The starting design is an antibody Fv, modelled against a DNAase from Photobacterium (possibly just one domain of it). Its heavy chain lies across the target's strands and a helix end, while its light chain meets a neighbouring helix. Every structure here is a model, so each effect on binding is a prediction and has not been measured.

Target sequence: MSEITFHVVRAGTPDIHSHLSRLAEAFVSVHDGDADYSDMLDGIHSGEVSVYHLTGDGVDLTLAGEIVDDAYFIWAVCGRGLRPAIAELSRRVSELGLSALTCGTGKPSAARLYRQALGAVTTHTDEHTNGQQTTWHRLEVVHG

Starting design: VH: EVQLVESGGGLVQPKGSLKLSCAASGFTFSANIMNWVRQAPGKGLEWVARIQPELDEYVTYYADSVKDRFTISRDDSQSMLYLQMNNLKTEDTAMYYCVRERSSYWGQGTSVTVSS VL: DIQMTQSPASLSASVGETVTITCRASGNINGGVAWFQQKQGKSPQLLVYNADDLADGVPSRFSGSGSGTQYSLKINSLQPEDFGSYYCQHKYDVVRTFGGGTKLEIK

The predicted pose of the binder on its target:
């Protein structure tokens, strides 16, 4: 049976560094990108933010996230196979009793992908003084 | 509302064992990082142990002072956190708090006294 | 392991005064600091996280600051309900080391 492997990438292991470099791409050329990447790294080092590597079924994707209240907040996601990866993450967080996946992005193409391909709802938009925007998204998950 | 209720404290002799429990309600327990923190009488706070949720494969961490003697565990189906304490020493005498990592929410504590 | 040195160990102040409590980390902790208040006979409550963010419901007379290895909690216009013990905690790595605490007594 073909399945997505959900691997926890631990902060003390040698392979974490390639995953962190991969995730850095999500912060390139966006508002506060360097500061946000540094904040994510601090959370990973503190153990509050987790890193996962999803593989199989055409998926090769790195994801960093943490639980915020009753939702799972995605700090960054990079790689291929986003739709099946998010479906797998949604199933797992639903089984844990969380209500949603949430994220923000400064990239309009990612925001369109989240709305159109995943069915996520834009919850608000931050306008920045440099003309850039951050859009915030929520994808409801069904509880078992 | 979030509630954390510790139990299982008491008087125990040195080298004895005790298992503490924490009943959680009002939040999604299975998704949350949980900790134990203790406070000796008249002393400061000391972090004891931490357990990650199932999504992180239940990874655990311990303070050096309790490593190899204490075991943190959880039962997500019952929303329970545990601390198994073995080979107890008088220095382990403290109020033990169940703490949710997110927003650092603390229970009321359960008292452990290790005394001959 | 990173050690947290908190000072002063005790402090007496009058209602309306401003007090400052400090923590020094043995290494750079990049703002990974929380501050807790513990009233006598009660469990600790979070005041500040990430060095300078107030927790929900905390009065604005509390503020946190600092960077690198030096961090402070400031209480402006001290109120009678502010007496108790205060603790800093680092969150720089998976270990959660507390400072030694500061007992604040109000006359």
């Amino acid at each position: 049976m073909s399945e997505i492997t959900f691997h926890v990438v631990r902060a003390g292991t040698p392979d974490i560094h390639s995953h962190l470099s991969r995730l850095a791409e999500a912060f390139v050329s966006v508002h506060d990108g360097d500061a946000d990447y540094s904040d994510m790294l601090d959370g990973i080092h503190s153990g509050e933010v987790s890193v996962y590597h999803l593989t199989g079924d055409g998926v090769d994707l790195t994801l960093a996230g943490e639980i915020v209240d009753d939702a799972y907040f995605i700090w960054a996601v990079c790689g291929r196979g986003l739709r099946p990866a998010i479906a797998e993450l949604s199933r797992r967080v639903s089984e844990l009793g969380l209500s949603a996946l949430t994220c923000g992005t400064g990239k309009p193409s990612a925001a369109r992908l989240y709305r159109q391909a995943l069915g996520a709802v834009t919850t608000h938009t931050d306008e920045h003084t440099n003309g850039q925007q951050t859009t915030w998204h929520r994808l409801e998950v069904v509880h078992g | 509302e979030v509630q954390l209720v510790e139990s299982g404290g008491g008087l125990v002799q040195p080298k004895g064992s005790l298992k503490l429990s924490c009943a959680a309600s009002g939040f999604t327990f299975s998704a949350n990082i949980m900790n134990w923190v203790r406070q000796a009488p008249g002393k400061g706070l000391e972090w004891v142990a931490r357990i990650q949720p199932e999504l992180d494969e239940y990874v655990t961490y311990y303070a050096d002072s309790v490593k190899d003697r204490f075991t943190i565990s959880r039962d997500d189906s019952q929303s329970m956190l545990y601390l198994q304490m073995n080979n107890l020493k008088t220095e382990d005498t403290a109020m033990y708090y169940c703490v949710r990592e997110r927003s650092s929410y603390w229970g009321q504590g359960t008292s452990v006294t290790v005394s001959s | 392991d990173i050690q947290m040195t908190q000072s002063p160990a005790s402090l007496s102040a009058s209602v309306g005064e401003t007090v400052t409590i400090t923590c020094r980390a043995s290494g750079n902790i990049n703002g990974g600091v929380a501050w807790f208040q513990q009233k006598q006979g009660k469990s600790p409550q979070l005041l500040v996280y990430n060095a300078d963010d107030l927790a929900d419901g905390v009065p604005s007379r509390f503020s946190g600051s600092g960077s690198g290895t030096q961090y402070s909690l400031k209480i402006n216009s001290l109120q009678p309900e502010d007496f108790g013990s205060y603790y800093c905690q680092h969150k720089y790595d998976v270990v959660r080391t507390f400072g030694g605490g500061t007992k604040l007594e109000i006359k």

Numbering runs sequentially along each chain, not by an antibody scheme. In CDR-H2, heavy-chain Leu55 nestles among target Phe6, Tyr52, Tyr72, Arg92 and Leu96, and heavy-chain Asp56 hydrogen-bonds to target Ser50 and Tyr52. Heavy-chain Glu57 and Val59 rest on target Val8 and Arg10. CDR-H1 covers target Leu96 to Leu98. Heavy-chain Arg50 and Gln52 and light-chain Arg96 bond to the target backbone around Ser46 and Gly47. Target Glu48 forms a salt bridge with light-chain Lys91 but also lies near the like charge of heavy-chain Glu101.

The first round combines heavy-chain P53I with light-chain G32Q, and predicted affinity increases. Neither old residue has a steady contact. The new isoleucine grazes target Ile67 and Leu96, a suitably nonpolar pair, while the glutamine brushes polar target Asp42 and Ser46. These touches may outweigh losses elsewhere, including the bond from heavy-chain Arg50 to target Ser46. Both swaps enter the running best.

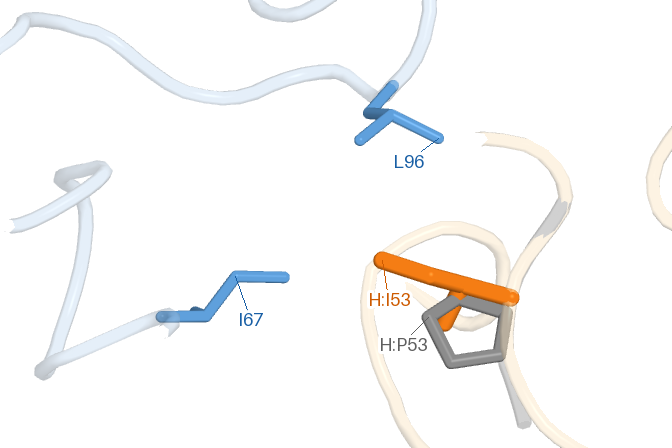
Heavy-chain P53I beside target Ile67 and Leu96, with the old side chain gray, the new one orange and target residues blue. These views use one predicted model apiece and draw its polar contacts as dashes; a bond that most other predictions lack is treated as absent in the text.

Next come heavy-chain I53P and E54G with light-chain Q32G, and the design ranks lower. This undoes the previous swaps and also strips heavy-chain Glu54 of its faint contact with target Leu96. Arg50 regains its bond, but all the edited positions lose touch with the target, suggesting that light contacts at the rim add up. The running best stands.

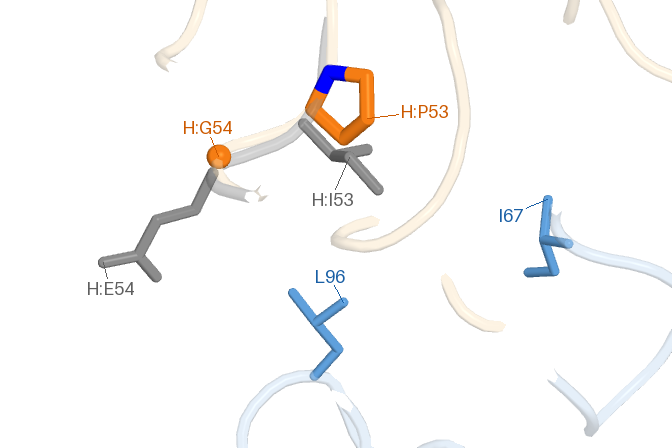
Heavy-chain I53P and E54G with target Ile67 and Leu96.

With heavy-chain D56I and E57L, the modelled interface deteriorates sharply. Isoleucine cannot reproduce the aspartate's hydrogen bonds to target Ser50 and Tyr52, and lies against target Phe6 and Val8 instead. The new leucine leaves Val8 and only skims target Arg10. Heavy-chain Glu54 takes over the hydrogen bonds, but heavy-chain Leu55 slips off target Leu96, so the loop probably sits less well. Neither swap is kept.

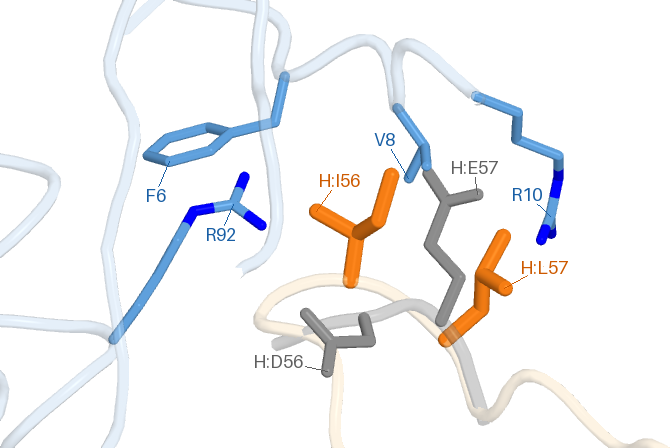
Heavy-chain D56I and E57L near target Phe6, Val8, Arg10 and Arg92, with the old binder laid onto the new pose.

Heavy-chain L55S and D56Y, together with light-chain N30H, come out far behind in the prediction. The model cannot place this binder reliably, so we can only consider what is given up. Serine is too small and polar to fill the leucine's largely aromatic pocket, tyrosine is much bulkier than aspartate, and light-chain Asn30 had been hydrogen-bonding to target Asp42. Any of these changes could be responsible, and all are dropped.

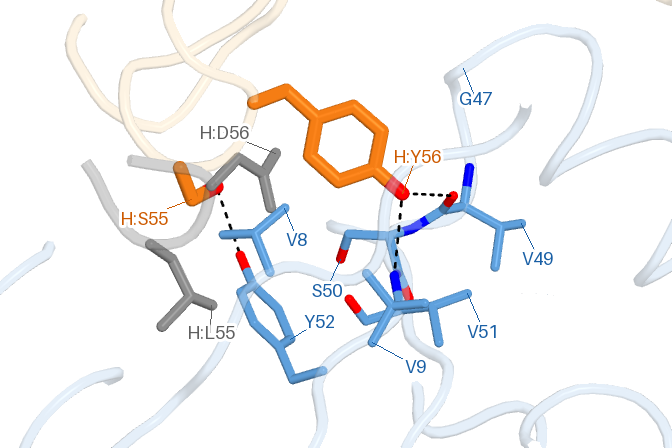
Heavy-chain L55S and D56Y near target Val8, Gly47, Ser50 and Tyr52.

Light-chain Q32L, D93G and V94A are predicted to impair binding severely. The original residues only brush the target between Asp42 and Gly47, and the variant has no dependable placement. Such faint contacts do not explain so large a fall, though glycine and alanine might loosen CDR-L3. The running best is unchanged.

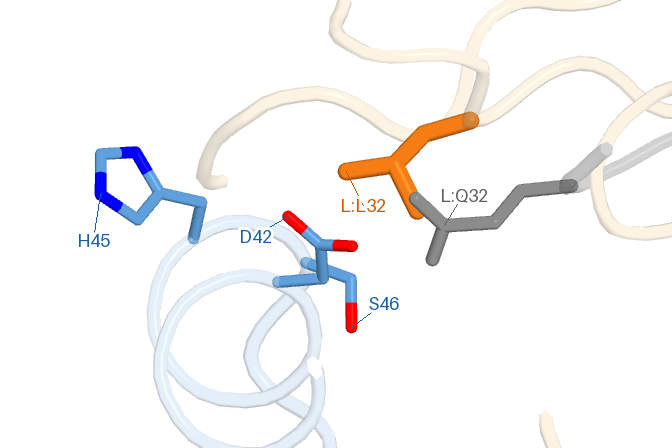
Light-chain Q32L with target Asp42, His45 and Ser46.

The next round brings heavy-chain R50N and I53L with light-chain K91S, and ranks much lower. How it docks is uncertain. In the running best, Arg50 bonds to the backbone of target Gly47, Ile53 grazes target Ile67 and Leu96, and Lys91 just reaches target Ser46. Shortening two long, positive side chains near target Glu48 may cost both reach and charge complementarity. The set is discarded.

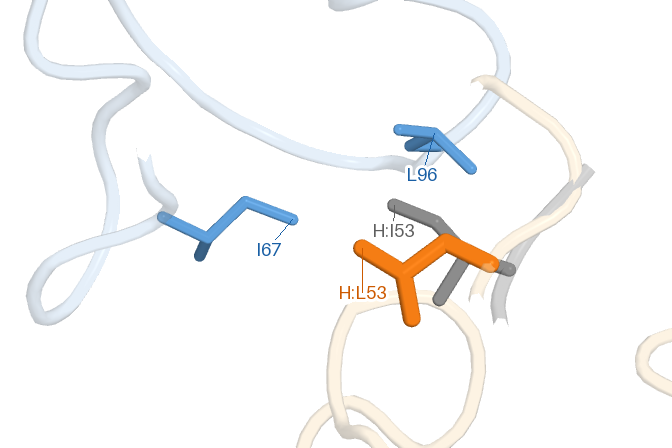
Heavy-chain I53L beside target Ile67 and Leu96.

For heavy-chain R50K with light-chain Y92N and R96E, predicted affinity decreases steeply. No trustworthy complex emerges, and nothing is retained. The replaced arginines bond to the backbone of target Gly47 and Ser46 respectively, while the tyrosine lightly meets target His45 and Ser46. Glutamate cannot donate a hydrogen bond to a backbone carbonyl and brings negative charge toward target Glu48, making R96E a plausible contributor.

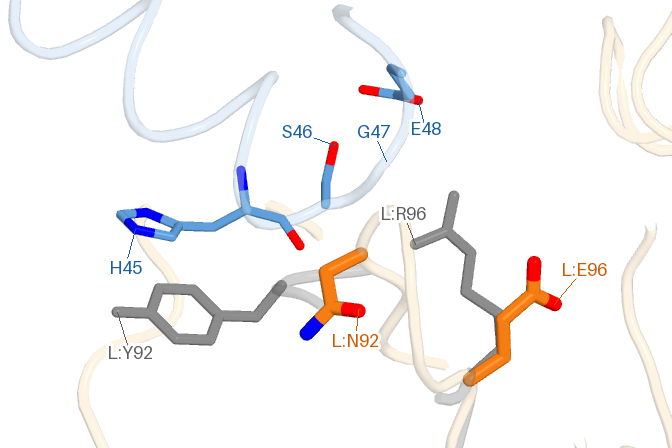
Light-chain Y92N and R96E near target His45, Ser46, Gly47 and Glu48, with the variant laid onto the earlier design's pose.

Heavy-chain S30T and I53V with light-chain Y92F leave the ranking about level. Threonine keeps the serine's bond to the backbone of target Leu96 and adds packing there. Valine sits more firmly than isoleucine on target Ile67 and Leu96, and phenylalanine, replacing a lightly touching tyrosine, bonds backbone to backbone with target Ser46. These conservative swaps seem tolerated, but the extra contacts bring no clear gain, and the running best stays.

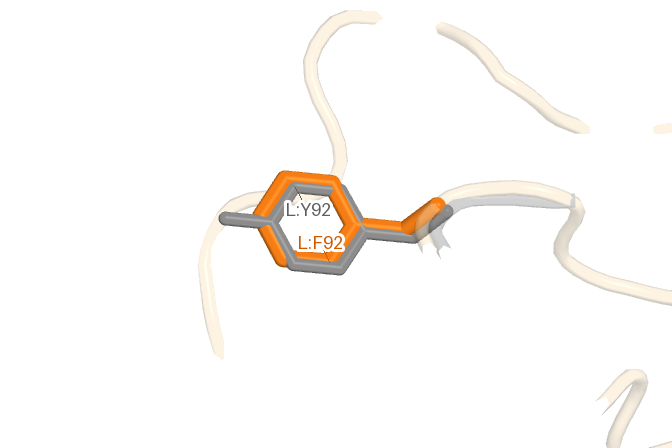
Light-chain Y92F, with no target residue near enough to be drawn.

Pairing heavy-chain D56Y with light-chain V94K puts the design far behind in the prediction. Its position on the target is unresolved, and it is set aside. The aspartate that bonds to target Ser50 and Tyr52 is gone, and a long, charged lysine replaces a valine skimming target His45 to Gly47. Both positions have now changed only in heavily penalized variants, so either or both may be sensitive.

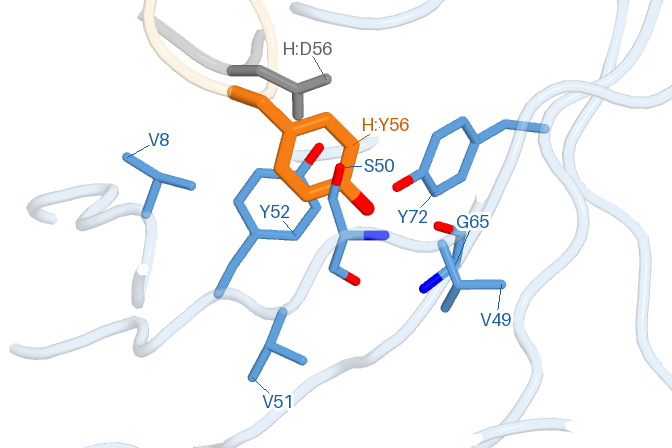
Heavy-chain D56Y near target Val8, Ser50, Tyr52 and Tyr72, with the variant laid onto the earlier design's pose.

With heavy-chain T28L, S30A and R102K, the modelled interface improves. Where threonine rested on target Gly97, leucine spreads lightly over target Leu96 to Leu98. Alanine gives up the serine's hydrogen bond and merely grazes Leu96, while lysine comes just within reach of target Asp69, which arginine did not steadily touch. Nonpolar cover for the target's leucines or a weak charge attraction could account for the gain. All three join the running best.

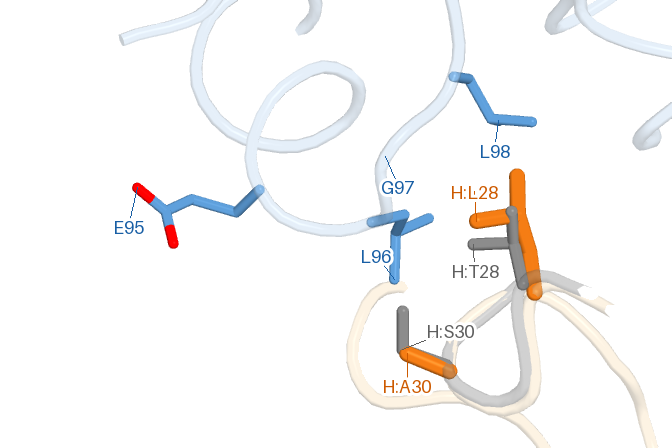
Heavy-chain T28L and S30A with target Glu95, Leu96, Gly97 and Leu98.

Heavy-chain A30F and A31M with light-chain Y92Q are predicted to impair binding greatly. The model finds no convincing arrangement. The alanines had lain against target Leu96 and Leu98, where larger side chains may lack room, however hydrophobic they are. The aromatic ring near target His45 is also lost, which clouds the cause. These swaps go no further.

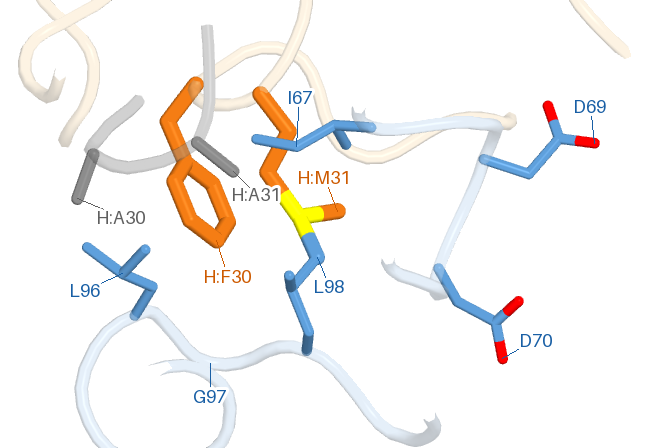
Heavy-chain A30F and A31M near target Ile67, Asp69, Leu96 and Leu98.

After heavy-chain E57D and light-chain R96M, predicted affinity decreases. Aspartate still lies on target Val8, as glutamate did, but methionine cannot make the arginine's bond to the backbone of target Ser46 and loses contact. That seems the likelier cost. Light-chain Val94 gains a backbone bond to target His45, and heavy-chain Glu101 no longer sits close to target Glu48, yet the running best remains ahead.

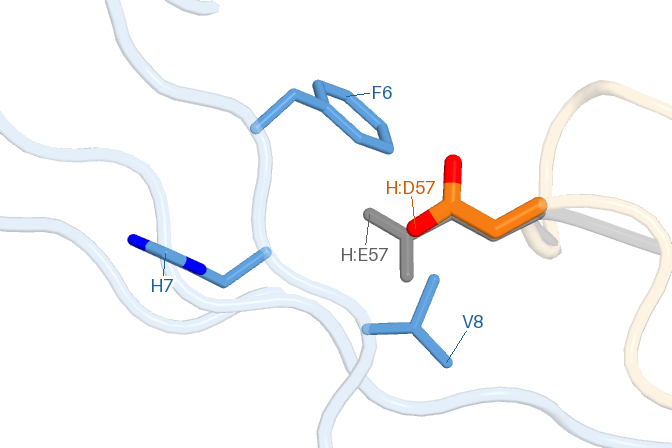
Heavy-chain E57D beside target Phe6, His7 and Val8.

Heavy-chain Q52H, E54R and E101D come out ahead in the prediction. Histidine lays its flat ring on target Gly47, which glutamine only brushed. Glu54 had no steady contact by this stage, whereas arginine reaches the edge of target Glu95 and Leu96, plausibly helped by opposite charge. Asp101 remains near target Glu48, and heavy-chain Arg50 loses its bond to Gly47, so that bond appears dispensable here. The three swaps are carried forward together.

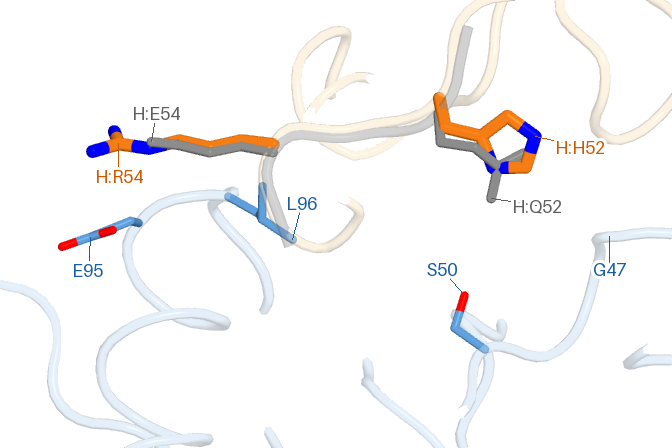
Heavy-chain Q52H and E54R with target Gly47, Ser50, Glu95 and Leu96.

Light-chain N30A, D53K and D93G rank lower. Alanine forfeits the asparagine's hydrogen bond to target Asp42, and position 53 has no steady contact either way. Glycine turns a faint touch into a backbone bond with target His45, and heavy-chain Glu57 gains a salt bridge to target Arg10, but heavy-chain His52 loses its packing on target Gly47. The losses apparently dominate, and the running best holds.

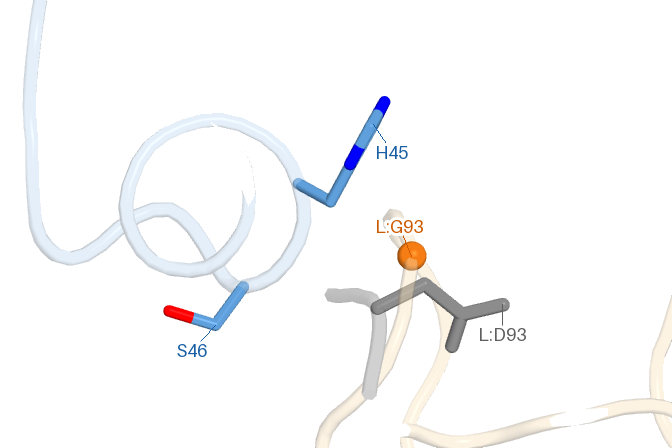
Light-chain D93G beside target His45 and Ser46.

When light-chain N30A is combined with light-chain V33L and K91Q, the modelled interface deteriorates. Position 33 makes no steady contact before or after, and glutamine skims target Ser46 as lysine did. The bond to target Asp42 disappears again, making it the likeliest cause, even though heavy-chain Asp101 is no longer close to target Glu48. These swaps are left out.

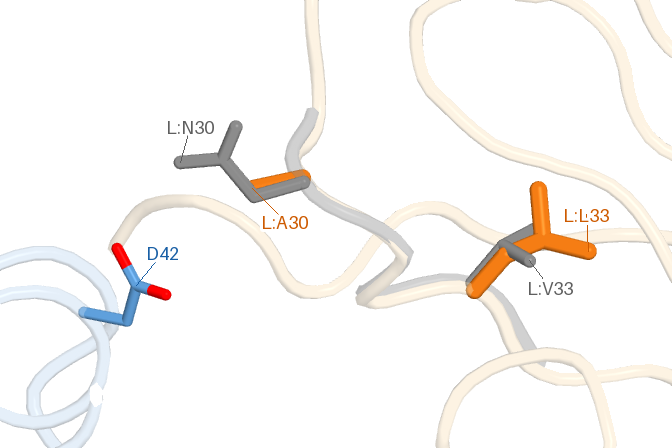
Light-chain N30A and V33L with target Asp42.

The best design overall carries heavy-chain T28L, S30A, Q52H, P53I, E54R, E101D and R102K, plus light-chain G32Q. It ranks far above the start, with a confidently predicted interface.

Final design: VH: EVQLVESGGGLVQPKGSLKLSCAASGFLFAANIMNWVRQAPGKGLEWVARIHIRLDEYVTYYADSVKDRFTISRDDSQSMLYLQMNNLKTEDTAMYYCVRDKSSYWGQGTSVTVSS VL: DIQMTQSPASLSASVGETVTITCRASGNINGQVAWFQQKQGKSPQLLVYNADDLADGVPSRFSGSGSGTQYSLKINSLQPEDFGSYYCQHKYDVVRTFGGGTKLEIK

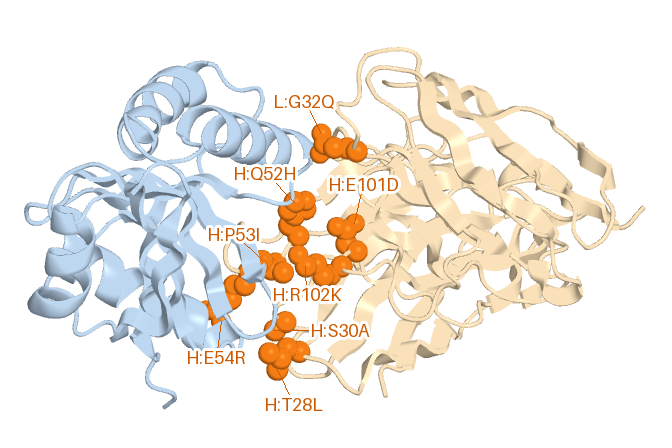
The whole final complex, with the target pale blue, the binder pale orange and side chains that differ from the start as orange spheres.

Because the swaps came in groups, preferences at single positions remain inferences. At the core, the predictions favor a hydrophobic heavy-chain Leu55 in the pocket around target Phe6, Tyr52 and Tyr72, beside a compact hydrogen-bond acceptor, heavy-chain Asp56, for target Ser50 and Tyr52. Around target Leu96 to Leu98, they favor aliphatic residues at heavy-chain 28 and 53 and small ones at 30 and 31. Heavy-chain His52 suits target Gly47, and heavy-chain Arg54 suits target Glu95.

On the light chain, the predictions favor hydrogen-bond donors, Asn30 for target Asp42 and Arg96 for the backbone of target Ser46, with an aromatic residue at 92 beside target His45. They argue against removing those donors, putting bulky or nonpolar residues at heavy-chain 56, crowding CDR-H1, or placing an acid at light-chain 96. Heavy-chain Arg50 and light-chain Val94 are best left alone, since every variant altering either ranks far lower.